# Supplementary Note: Sequence Changes in a Minibinder Against the ATP Synthase Epsilon Chain

The starting design is an 89-residue minibinder that sets two helices against a mostly β-stranded face of its target, the ATP synthase epsilon chain from *Idiomarina loihiensis*. This subunit belongs to the rotating central stalk of ATP synthase. All structures and binding changes described here are computed, not measured in a laboratory.

Target sequence: MATQTLNLDVVSAEDKLFSGVVQTVQVTGSEGELGIYPGHAPLLTKIKPGMVRYVSEAGDEELLYVAGGVLEVQPGHVIVLADVAVRGDELDLQEAEAAKKRAEEAIADSGSDVTYAEAIAELSRALAQIDIIRKLKR

Starting binder sequence: SEEERLDLLLDFLYRFLQRKKDRSGSPLSFSLDDVSVDDGDEEVSINVTIDGKDDIESVVKKLKEKLRHLPISIVVKIIKRIPIRLQNQ

Modelled complex:
Amino acid sequence: MATQTLNLDVVSAEDKLFSGVVQTVQVTGSEGELGIYPGHAPLLTKIKPGMVRYVSEAGDEELLYVAGGVLEVQPGHVIVLADVAVRGDELDLQEAEAAKKRAEEAIADSGSDVTYAEAIAELSRALAQIDIIRKLKR
Amino acid sequence: SEEERLDLLLDFLYRFLQRKKDRSGSPLSFSLDDVSVDDGDEEVSINVTIDGKDDIESVVKKLKEKLRHLPISIVVKIIKRIPIRLQNQ
């Protein structure tokens, strides 16, 4: 029995990271993780910095870090418009760990609600990158 | 609403153009007059020229006026092509 598939485009300012046929797509939406499968209802939503995961027709898994953007879902076609996108295997663990440490220190030193919110967002982004790197090493 | 959905896409475009301008250090210039979209009932063509002297906010306003009458799925296809066009410059 043939597996139903989706066409996926991932486009950023820097590069067209992917265009092709996939079985599934998972993204970090504004209200949580979204799993997109063939036949998913139409959707247009903002995405948060986080992981984009897709599974090729052959079943291979690919992981990307996306720093925000817009997700559009139509029957059979998914488009990710990314502010910034990086392949998971190109992420730098040492830099992500340093960013995490800097964000934690900024949280401790926050003098205002704005500075605190900025530090929390930076921590969240660093943690997302570290999570992707760890998933790839397993 | 359709207006909110269009604004979401235009906010993305604003951030994209700002990032591209900052990274290049050069004036942005491109035309959308040859953008073909969708195998639906007809080809959609948008004519917008971005000059490096135009501020990005005014460019986005021009695009909003041209895109506001189109279905959102068509607008997404148009906006998707802008990074590809600028990637080749």

Helix 1 of the binder supplies most of the interface. Binder L8 sits over target L44, T45, K46 and V70, with binder R5 and L9 also against L44. One stretch further along, binder F12 covers target V70, L81, A82 and D83, and binder F16 rests on target A13. Arginines surround this nonpolar strip: binder R15 forms a salt bridge with target D83, binder R19 hydrogen-bonds to the backbone of D83, and binder R23 pairs with target E14.

Helix 3 covers the neighbouring strands. Binder V76 lies against target E72 and I79, binder K80 forms a salt bridge with target D9 while packing on V11, I79 and L81, and binder P83 touches target V11. Each candidate below changes the running best, which at first is this starting design.

## 1. L8T/R19L

The first candidate carries the mutations L8T/R19L, both on helix 1, and ranks far worse than the running best. In the running best, binder L8 covers target L44, T45, K46 and V70, while binder R19 hydrogen-bonds to the backbone of target D83 and packs on D83 and V84. The model finds no reliable placement for the mutant, so its new contacts cannot be read. A likely reason is polarity: threonine is smaller and more polar than leucine, a poorer match for L44 and V70. R19L also removes a charge near D83, and the two effects cannot be separated. The running best is unchanged.

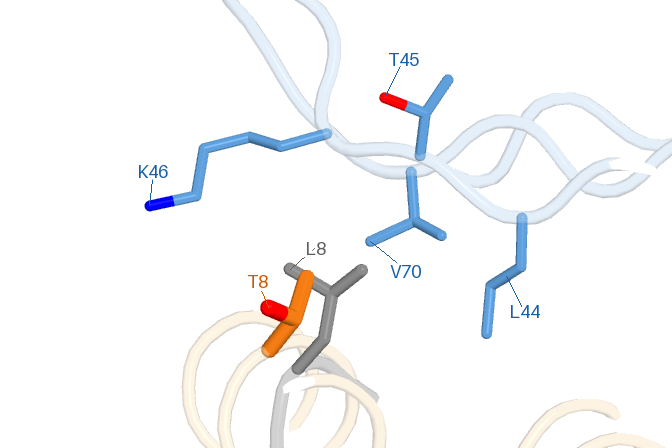
Close-up of L8T, with the old side chain in gray, the new one in orange and target residues L44, T45, K46 and V70 in blue. Each close-up shows one of several predicted models, with close polar atoms joined by dashes; the text counts only contacts that most of the models share.

## 2. F16A/V76L/P83H

This candidate combines F16A on helix 1 with V76L and P83H on helix 3, and it is a poorer predicted binder. Binder F16 packs on target A13, but A16 makes no lasting contact. Binder L76 keeps target E72 and loses I79. Binder H83 trades V11 for S12 and A13, and its side chain hydrogen-bonds to the backbone of A13. Elsewhere, binder F12 gains target G69 and binder Q87 gains A13. The loss of the large aromatic side chain at position 16 may outweigh these gains, though the three mutations are not tested apart. The running best stays as it was.

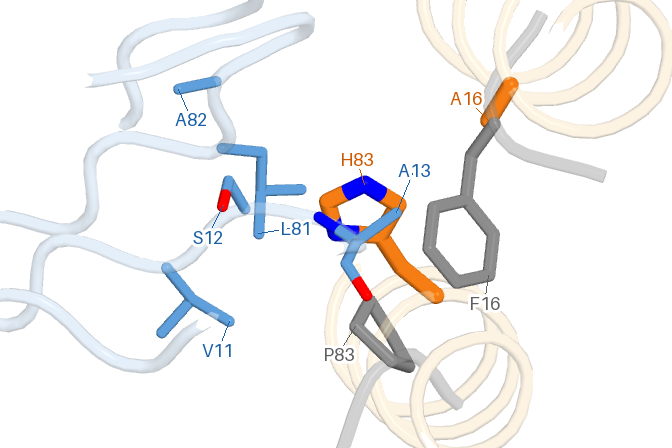
Close-up of F16A and P83H beside target residues V11, S12, A13, L81 and A82.

## 3. L8S/F12I

Here the mutations are L8S/F12I, two neighbouring contact positions on helix 1, and predicted binding is far weaker. Binder L8 covers target L44, T45, K46 and V70; binder F12 covers V70, L81, A82 and D83. With both replaced, the model again gives no dependable pose. The inference is that a small, polar serine and an isoleucine without an aromatic ring leave the centre of the helix with too little nonpolar surface. Which mutation matters more is unknown. The running best is still the starting design.

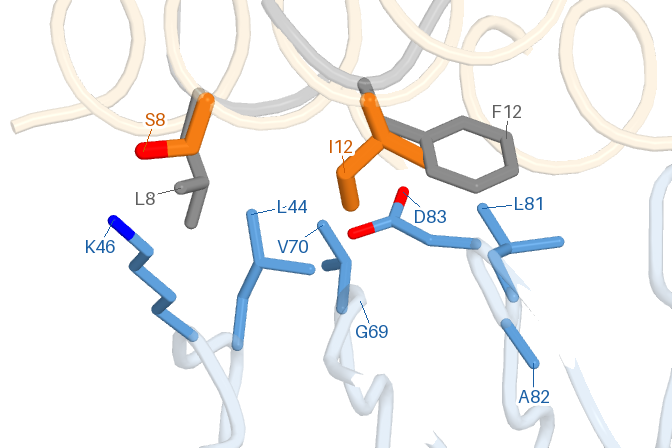
Close-up of L8S and F12I, with the variant laid onto the earlier design's pose, near target residues L44, K46, G69, V70, L81, A82 and D83.

## 4. R5Q/L8I/I84E

This candidate joins R5Q and L8I on helix 1 to I84E on helix 3, and it ranks better than the running best. Binder Q5 still packs on target L44, as R5 does. Binder I8 keeps target L44, K46 and V70 but gives up T45. Position 84 has no lasting target contact before or after the change. Elsewhere, binder I79 gains target L81 and binder K80 now also packs on D9.

Isoleucine keeps position 8 nonpolar, which plausibly suits L44 and V70. The contacts do not show which mutation brings the gain. All three are carried forward in the new running best.

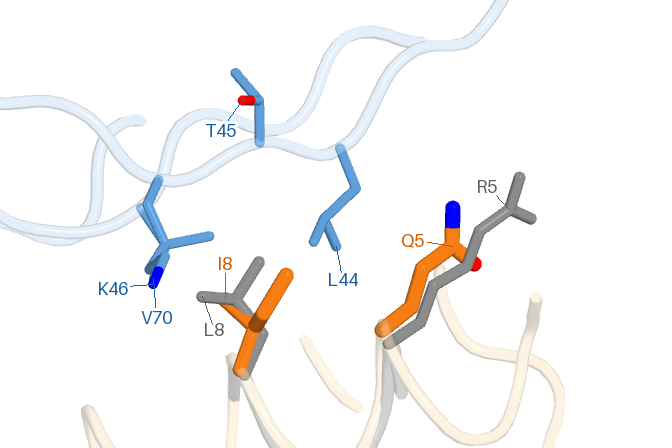
Close-up of R5Q and L8I beside target residues L44, T45, K46 and V70.

## 5. F12Y/S73P

With F12Y on helix 1 and S73P on helix 3, this candidate scores level with the running best. Binder Y12 keeps all of F12's packing on target V70, L81, A82 and D83, and its side chain adds a hydrogen bond to the backbone of A82. Binder position 73 only grazes target E72 and Q74, as serine or as proline. Binder R19 gains a salt bridge with target D83 but no longer packs on V84, and binder K80 gains L81. Tyrosine probably works here because it keeps the aromatic ring, but the added hydrogen bond brings no predicted advantage. Neither mutation is carried forward.

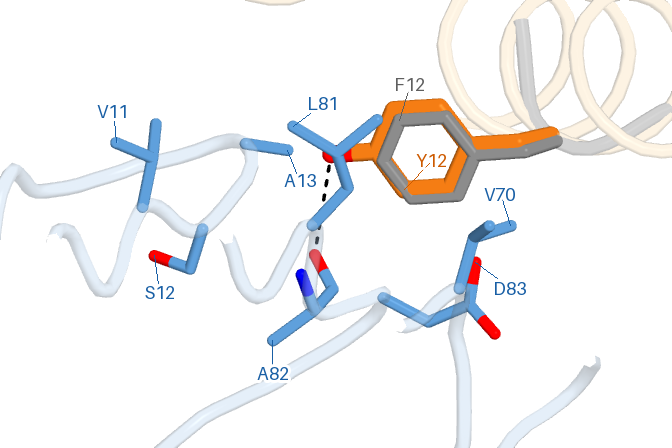
Close-up of F12Y near target residues V11, S12, A13, V70, L81, A82 and D83.

## 6. F12Y/E42K

F12Y appears again, now with E42K in a binder loop, and the predicted effect is neutral. Binder Y12 keeps target V70, L81 and A82, loses its packing on D83, and again hydrogen-bonds through its side chain to the backbone of A82. Position 42 has no lasting target contact with either residue. Binder R19 loses target V84. As before, a retained aromatic ring is the likeliest reason that position 12 tolerates the change. The running best does not change.

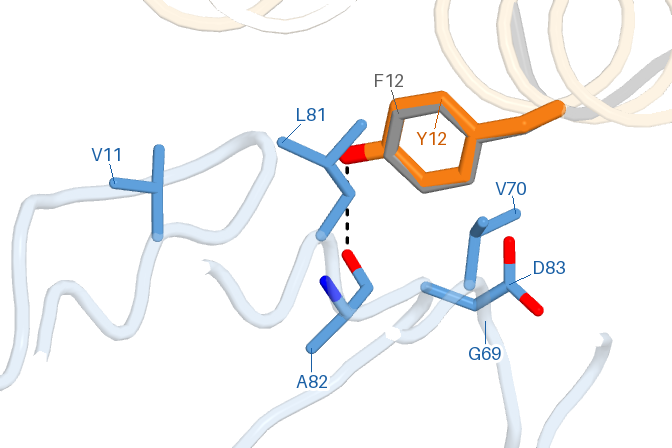
Close-up of F12Y near target residues V11, G69, V70, L81, A82 and D83.

## 7. L10M/S26G

The mutations L10M/S26G, one on helix 1 and one in a loop, leave predicted binding about where it was. Neither binder position has a lasting target contact, before or after. The only listed change is indirect: binder R19 no longer packs on target V84. Since both positions lie away from the contact surface, a small effect is unsurprising. The running best is kept.

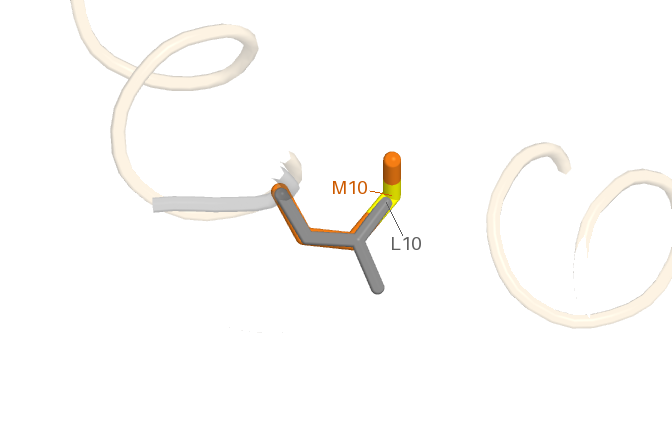
Close-up of L10M, with no target residue close enough to be drawn.

## 8. I8N/R19N/V76T

This candidate places I8N and R19N on helix 1 and V76T on helix 3, and it scores below the running best. Binder I8 covers target L44, K46 and V70; N8 keeps only K46. Binder R19 loses its side-chain hydrogen bond to the backbone of D83, and N19 merely grazes A13. Binder T76 still packs on target E72 and I79.

Binder K80, E84 and Q87 pick up target L81, K16 and D15 respectively, while binder F12 loses V70 and binder I79 loses L81. A polar asparagine is probably a poor partner for L44 and V70, but the loss of R19 may contribute as well. The mutations are dropped.

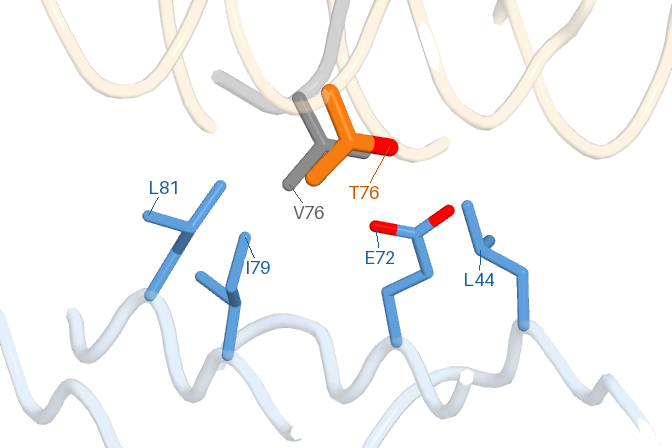
Close-up of V76T beside target residues L44, E72, I79 and L81.

## 9. I8Y/R15N/S73N

Carrying I8Y and R15N on helix 1 with S73N on helix 3, this candidate ranks worse. Binder Y8 packs on target T45 and K46 but leaves L44 and V70. Binder N15 only grazes target D83, where R15 forms a salt bridge. Position 73 still skims E72 and Q74. Nearby, binder L9 loses L44 and binder F12 loses V70 and D83, while binder Q5 gains a side-chain hydrogen bond to the backbone of L44 and binder K80 gains L81. Asparagine has no charge to pair with D83, a plausible part of the loss, but the larger residue at position 8 is not tested separately. The running best remains in place.

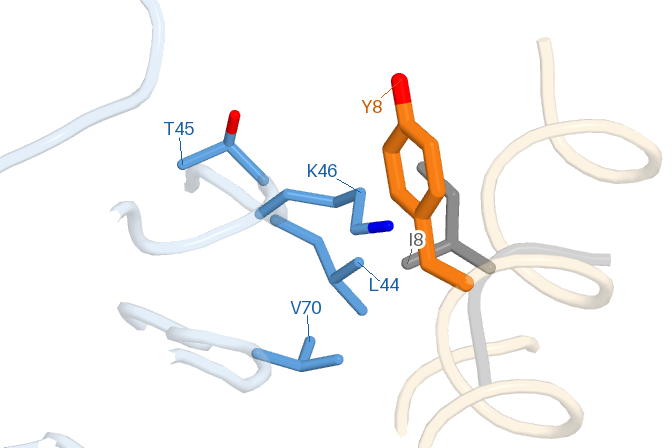
Close-up of I8Y beside target residues L44, T45, K46 and V70.

## 10. Q5M/K80N

Q5M on helix 1 and K80N on helix 3 make a far poorer predicted binder. Binder M5 packs on target L44 and adds T45 and V70. At position 80, however, lysine's salt bridge with target D9 and its packing on D9 and V11 disappear, leaving N80 only I79. Binder I8 also loses L44, R19 loses V84, and binder I79 loses L81. The likely cause is that the shorter, uncharged asparagine cannot replace lysine beside the acidic D9, although Q5M is not excluded. Neither mutation is kept.

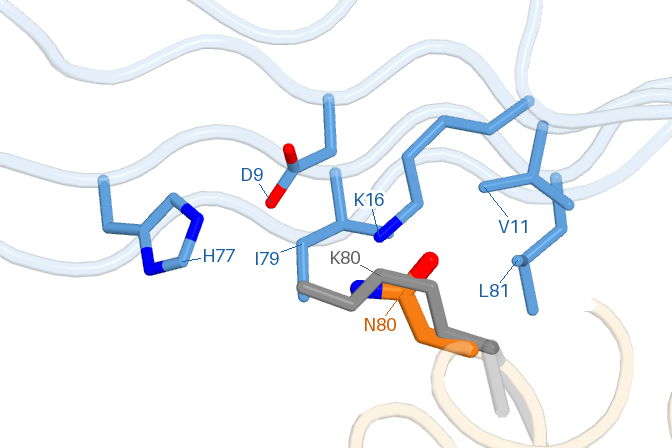
Close-up of K80N beside target residues D9, V11, K16, H77, I79 and L81.

## 11. Q5E/F12P/F16Y

All three mutations, Q5E/F12P/F16Y, fall on helix 1, and predicted binding is much weaker. In the running best, binder Q5 packs on target L44, F12 on V70, L81, A82 and D83, and F16 on S12 and A13. The candidate has no trustworthy modelled pose, so none of the replacements can be judged by its contacts. F12P is a plausible culprit, because proline both removes the aromatic ring and tends to disrupt helices. The running best is unaffected.

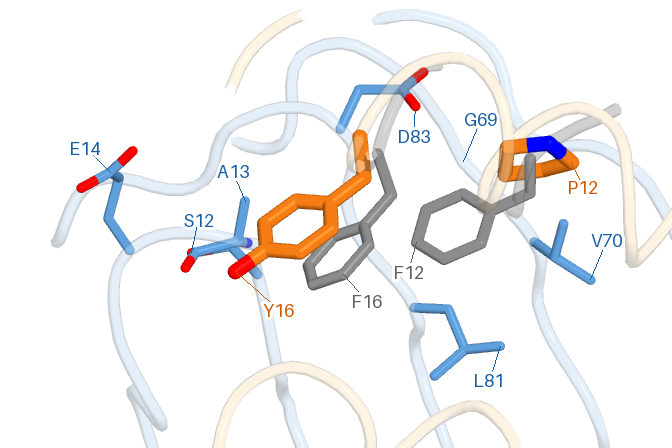
Close-up of F12P and F16Y, with the variant laid onto the earlier design's pose, near target residues S12, A13, E14, G69, V70, L81 and D83.

## 12. I8F/I79V

The pair I8F/I79V, on helices 1 and 3, has a negative predicted effect. Binder F8 keeps target L44, K46 and V70 and even adds T45, while binder V79 retains L81. Binder Q5 gains a side-chain hydrogen bond to the backbone of L44, and binder I72 and V76 also reach L44. Against this, binder L9 loses L44 and binder F12 loses V70. The bulkier phenylalanine may crowd its neighbours, but the contacts alone do not settle why the candidate falls behind. Both mutations are set aside.

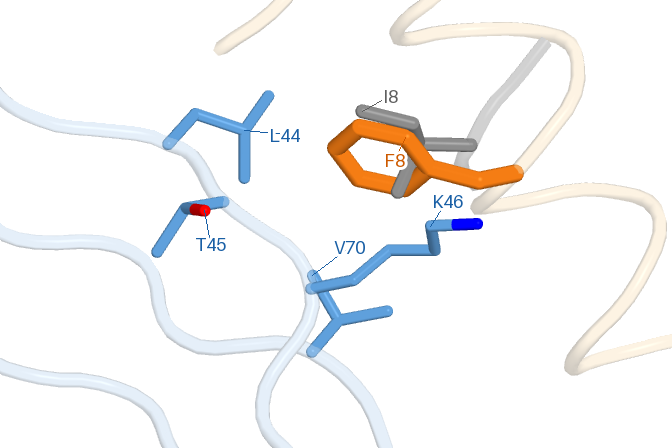
Close-up of I8F beside target residues L44, T45, K46 and V70.

## 13. F12R/I72Q/V76N

F12R on helix 1 is combined with I72Q and V76N on helix 3, and the candidate scores far below the running best. Binder F12 covers target V70, L81, A82 and D83, and binder V76 packs on E72 and I79; binder I72 only skims L44 and E72. No confident placement emerges for the mutant. All three mutations replace nonpolar side chains with polar or charged ones, which probably suits target V70, L81 and I79 badly. Their separate effects remain unknown, and the running best stands.

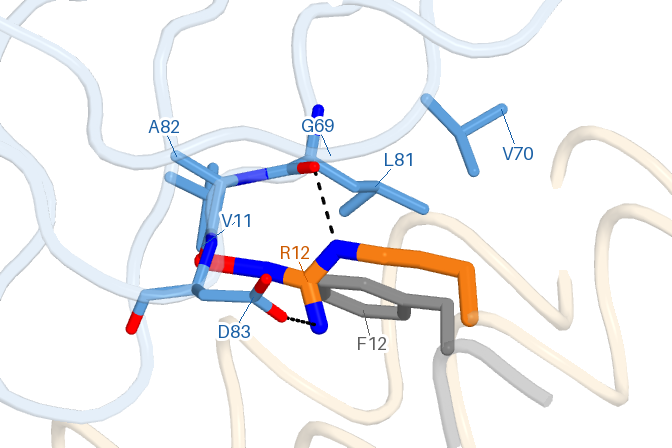
Close-up of F12R near target residues V11, G69, V70, L81, A82 and D83.

## 14. Q5M/I8W/K77M

This candidate carries Q5M and I8W on helix 1 and K77M on helix 3, and is a poorer predicted binder. Binder M5 packs on target L44 and V70. Binder W8 keeps K46 and V70 and reaches G69 and L81, but gives up L44. Binder K77 grazes target H77 and I79, whereas M77 has no steady contact. Binder F12 shifts from V70 and D83 towards V11 and A13, R19 gains E14, and L9 loses L44. Tryptophan's size may be what displaces these neighbours, though the other mutations could contribute. The running best is retained.

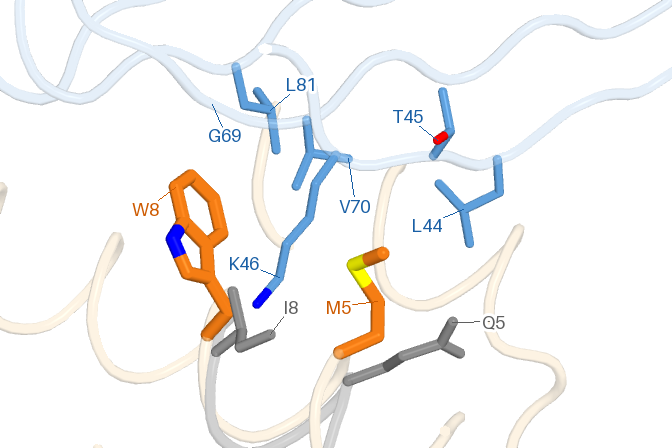
Close-up of Q5M and I8W, with the old binder laid onto the new pose, near target residues L44, T45, K46, G69, V70 and L81.

## 15. K77E/K80R/P83I

Three helix 3 mutations, K77E/K80R/P83I, give no clear change in predicted binding. Binder E77 loses the faint contact K77 has with target H77 and I79. Binder R80 keeps the salt bridge with D9 and the packing on D9 and I79, but not on V11. Binder I83 still packs on V11. Binder Q87 gains a side-chain hydrogen bond to the backbone of S12, while binder R19 loses V84 and binder I79 loses L81. Arginine probably substitutes well at position 80 because it keeps lysine's positive charge. None of the three is carried forward.

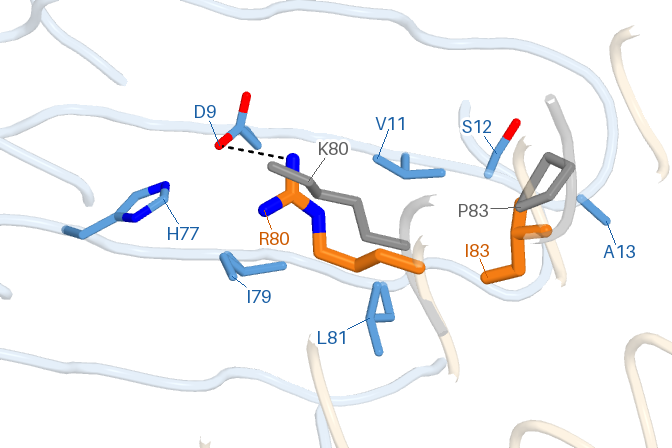
Close-up of K80R and P83I beside target residues D9, V11, S12, A13, H77, I79 and L81.

## 16. K77R/P83V

With K77R/P83V on helix 3, the candidate scores above the running best. Binder K77 only grazes target H77 and I79, but R77 forms a salt bridge with E72, hydrogen-bonds to H77 and packs on I79. Binder V83 has a weaker hold on V11 than P83, with a faint touch on S12.

Binder Q87 gains a side-chain hydrogen bond to the backbone of S12 and packing on E14, and binder K80 gains L81 but loses its salt bridge with D9. Binder R19 loses V84 and binder I79 loses L81. The new charge pairing with E72 is a plausible source of the gain, although P83V is not tested alone. Both mutations enter the new running best.

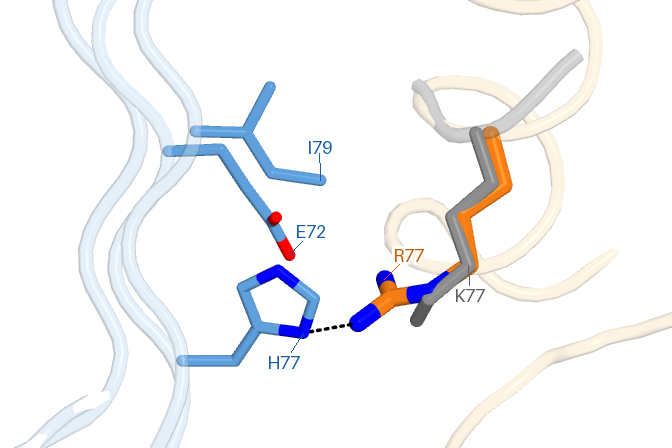
Close-up of K77R beside target residues E72, H77 and I79.

## 17. F12Y/Q87I

F12Y on helix 1 is paired with Q87I on helix 3, and the candidate is neither clearly stronger nor clearly weaker in predicted binding. Binder Y12 keeps F12's packing on target G69, V70, L81, A82 and D83 and adds its side-chain hydrogen bond to the backbone of A82. Binder Q87 has side-chain hydrogen bonds to the backbones of S12 and D15; I87 loses these but packs on A13, E14 and D15. Binder R77 loses its salt bridge with E72 and its packing on I79. The new packing at position 87 may offset the lost polar contacts. The running best is not replaced.

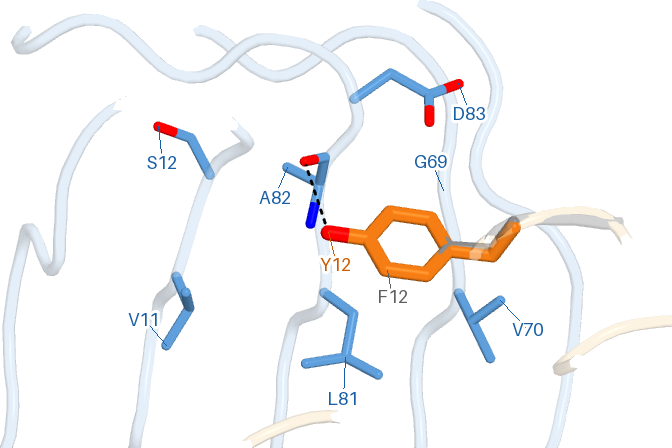
Close-up of F12Y near target residues V11, S12, G69, V70, L81, A82 and D83.

## Final design and what this target wants

The overall best design is the K77R/P83V candidate, which also carries R5Q/L8I/I84E. It ranks better than the starting design, and its modelled interface is confident.

Final binder sequence: SEEEQLDILLDFLYRFLQRKKDRSGSPLSFSLDDVSVDDGDEEVSINVTIDGKDDIESVVKKLKEKLRHLPISIVVRIIKRIVERLQNQ

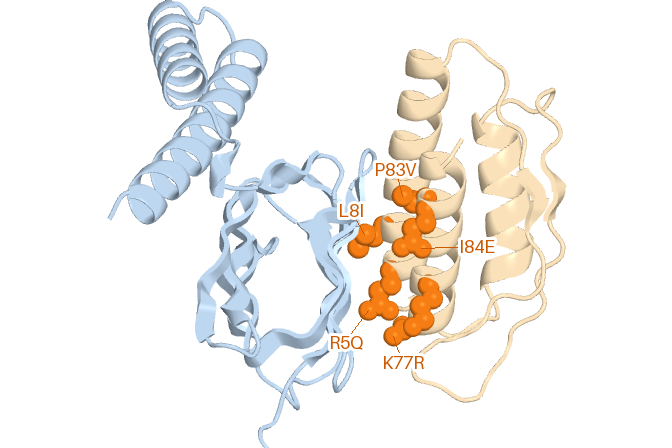
The whole final complex, with the target in pale blue, the binder in pale orange and the side chains that differ from the start as orange spheres.

The predictions favor a nonpolar centre on helix 1, ringed by charges that match the target. Binder position 8 faces target L44, K46 and V70 and does best with a medium-sized aliphatic residue, leucine or isoleucine. Candidates with small or polar residues there, or with large aromatic ones, all rank worse, though always alongside other mutations. Position 12 wants an aromatic ring over target V70, L81 and A82: phenylalanine and tyrosine score alike, while candidates with isoleucine, proline or arginine fall far behind. Phenylalanine at position 16, against A13, is also the safer choice, on evidence from mixed candidates.

Around this centre, arginines at binder positions 15, 19 and 23 face the acidic D83 and E14. Candidates that lose R15 or R19 rank worse, again in combination; R23 is never varied. On helix 3, position 80 appears to need a long, positively charged residue near D9, since arginine is tolerated and the asparagine candidate does far worse. Arginine at position 77 can reach E72, H77 and I79, and it appears in a better-ranked pair. Valine at position 76 is best left alone, as every candidate that changes it scores lower.

Some positions allow more freedom. Position 83 accepts valine or isoleucine in candidates that hold their rank or improve, and position 87 tolerates glutamine or isoleucine. At position 5, glutamine belongs to a better-ranked combination, while candidates with methionine or glutamate there do worse. The main things to avoid are polar or oversized residues at position 8, loss of the ring at position 12, and loss of positive charge opposite D9 and D83.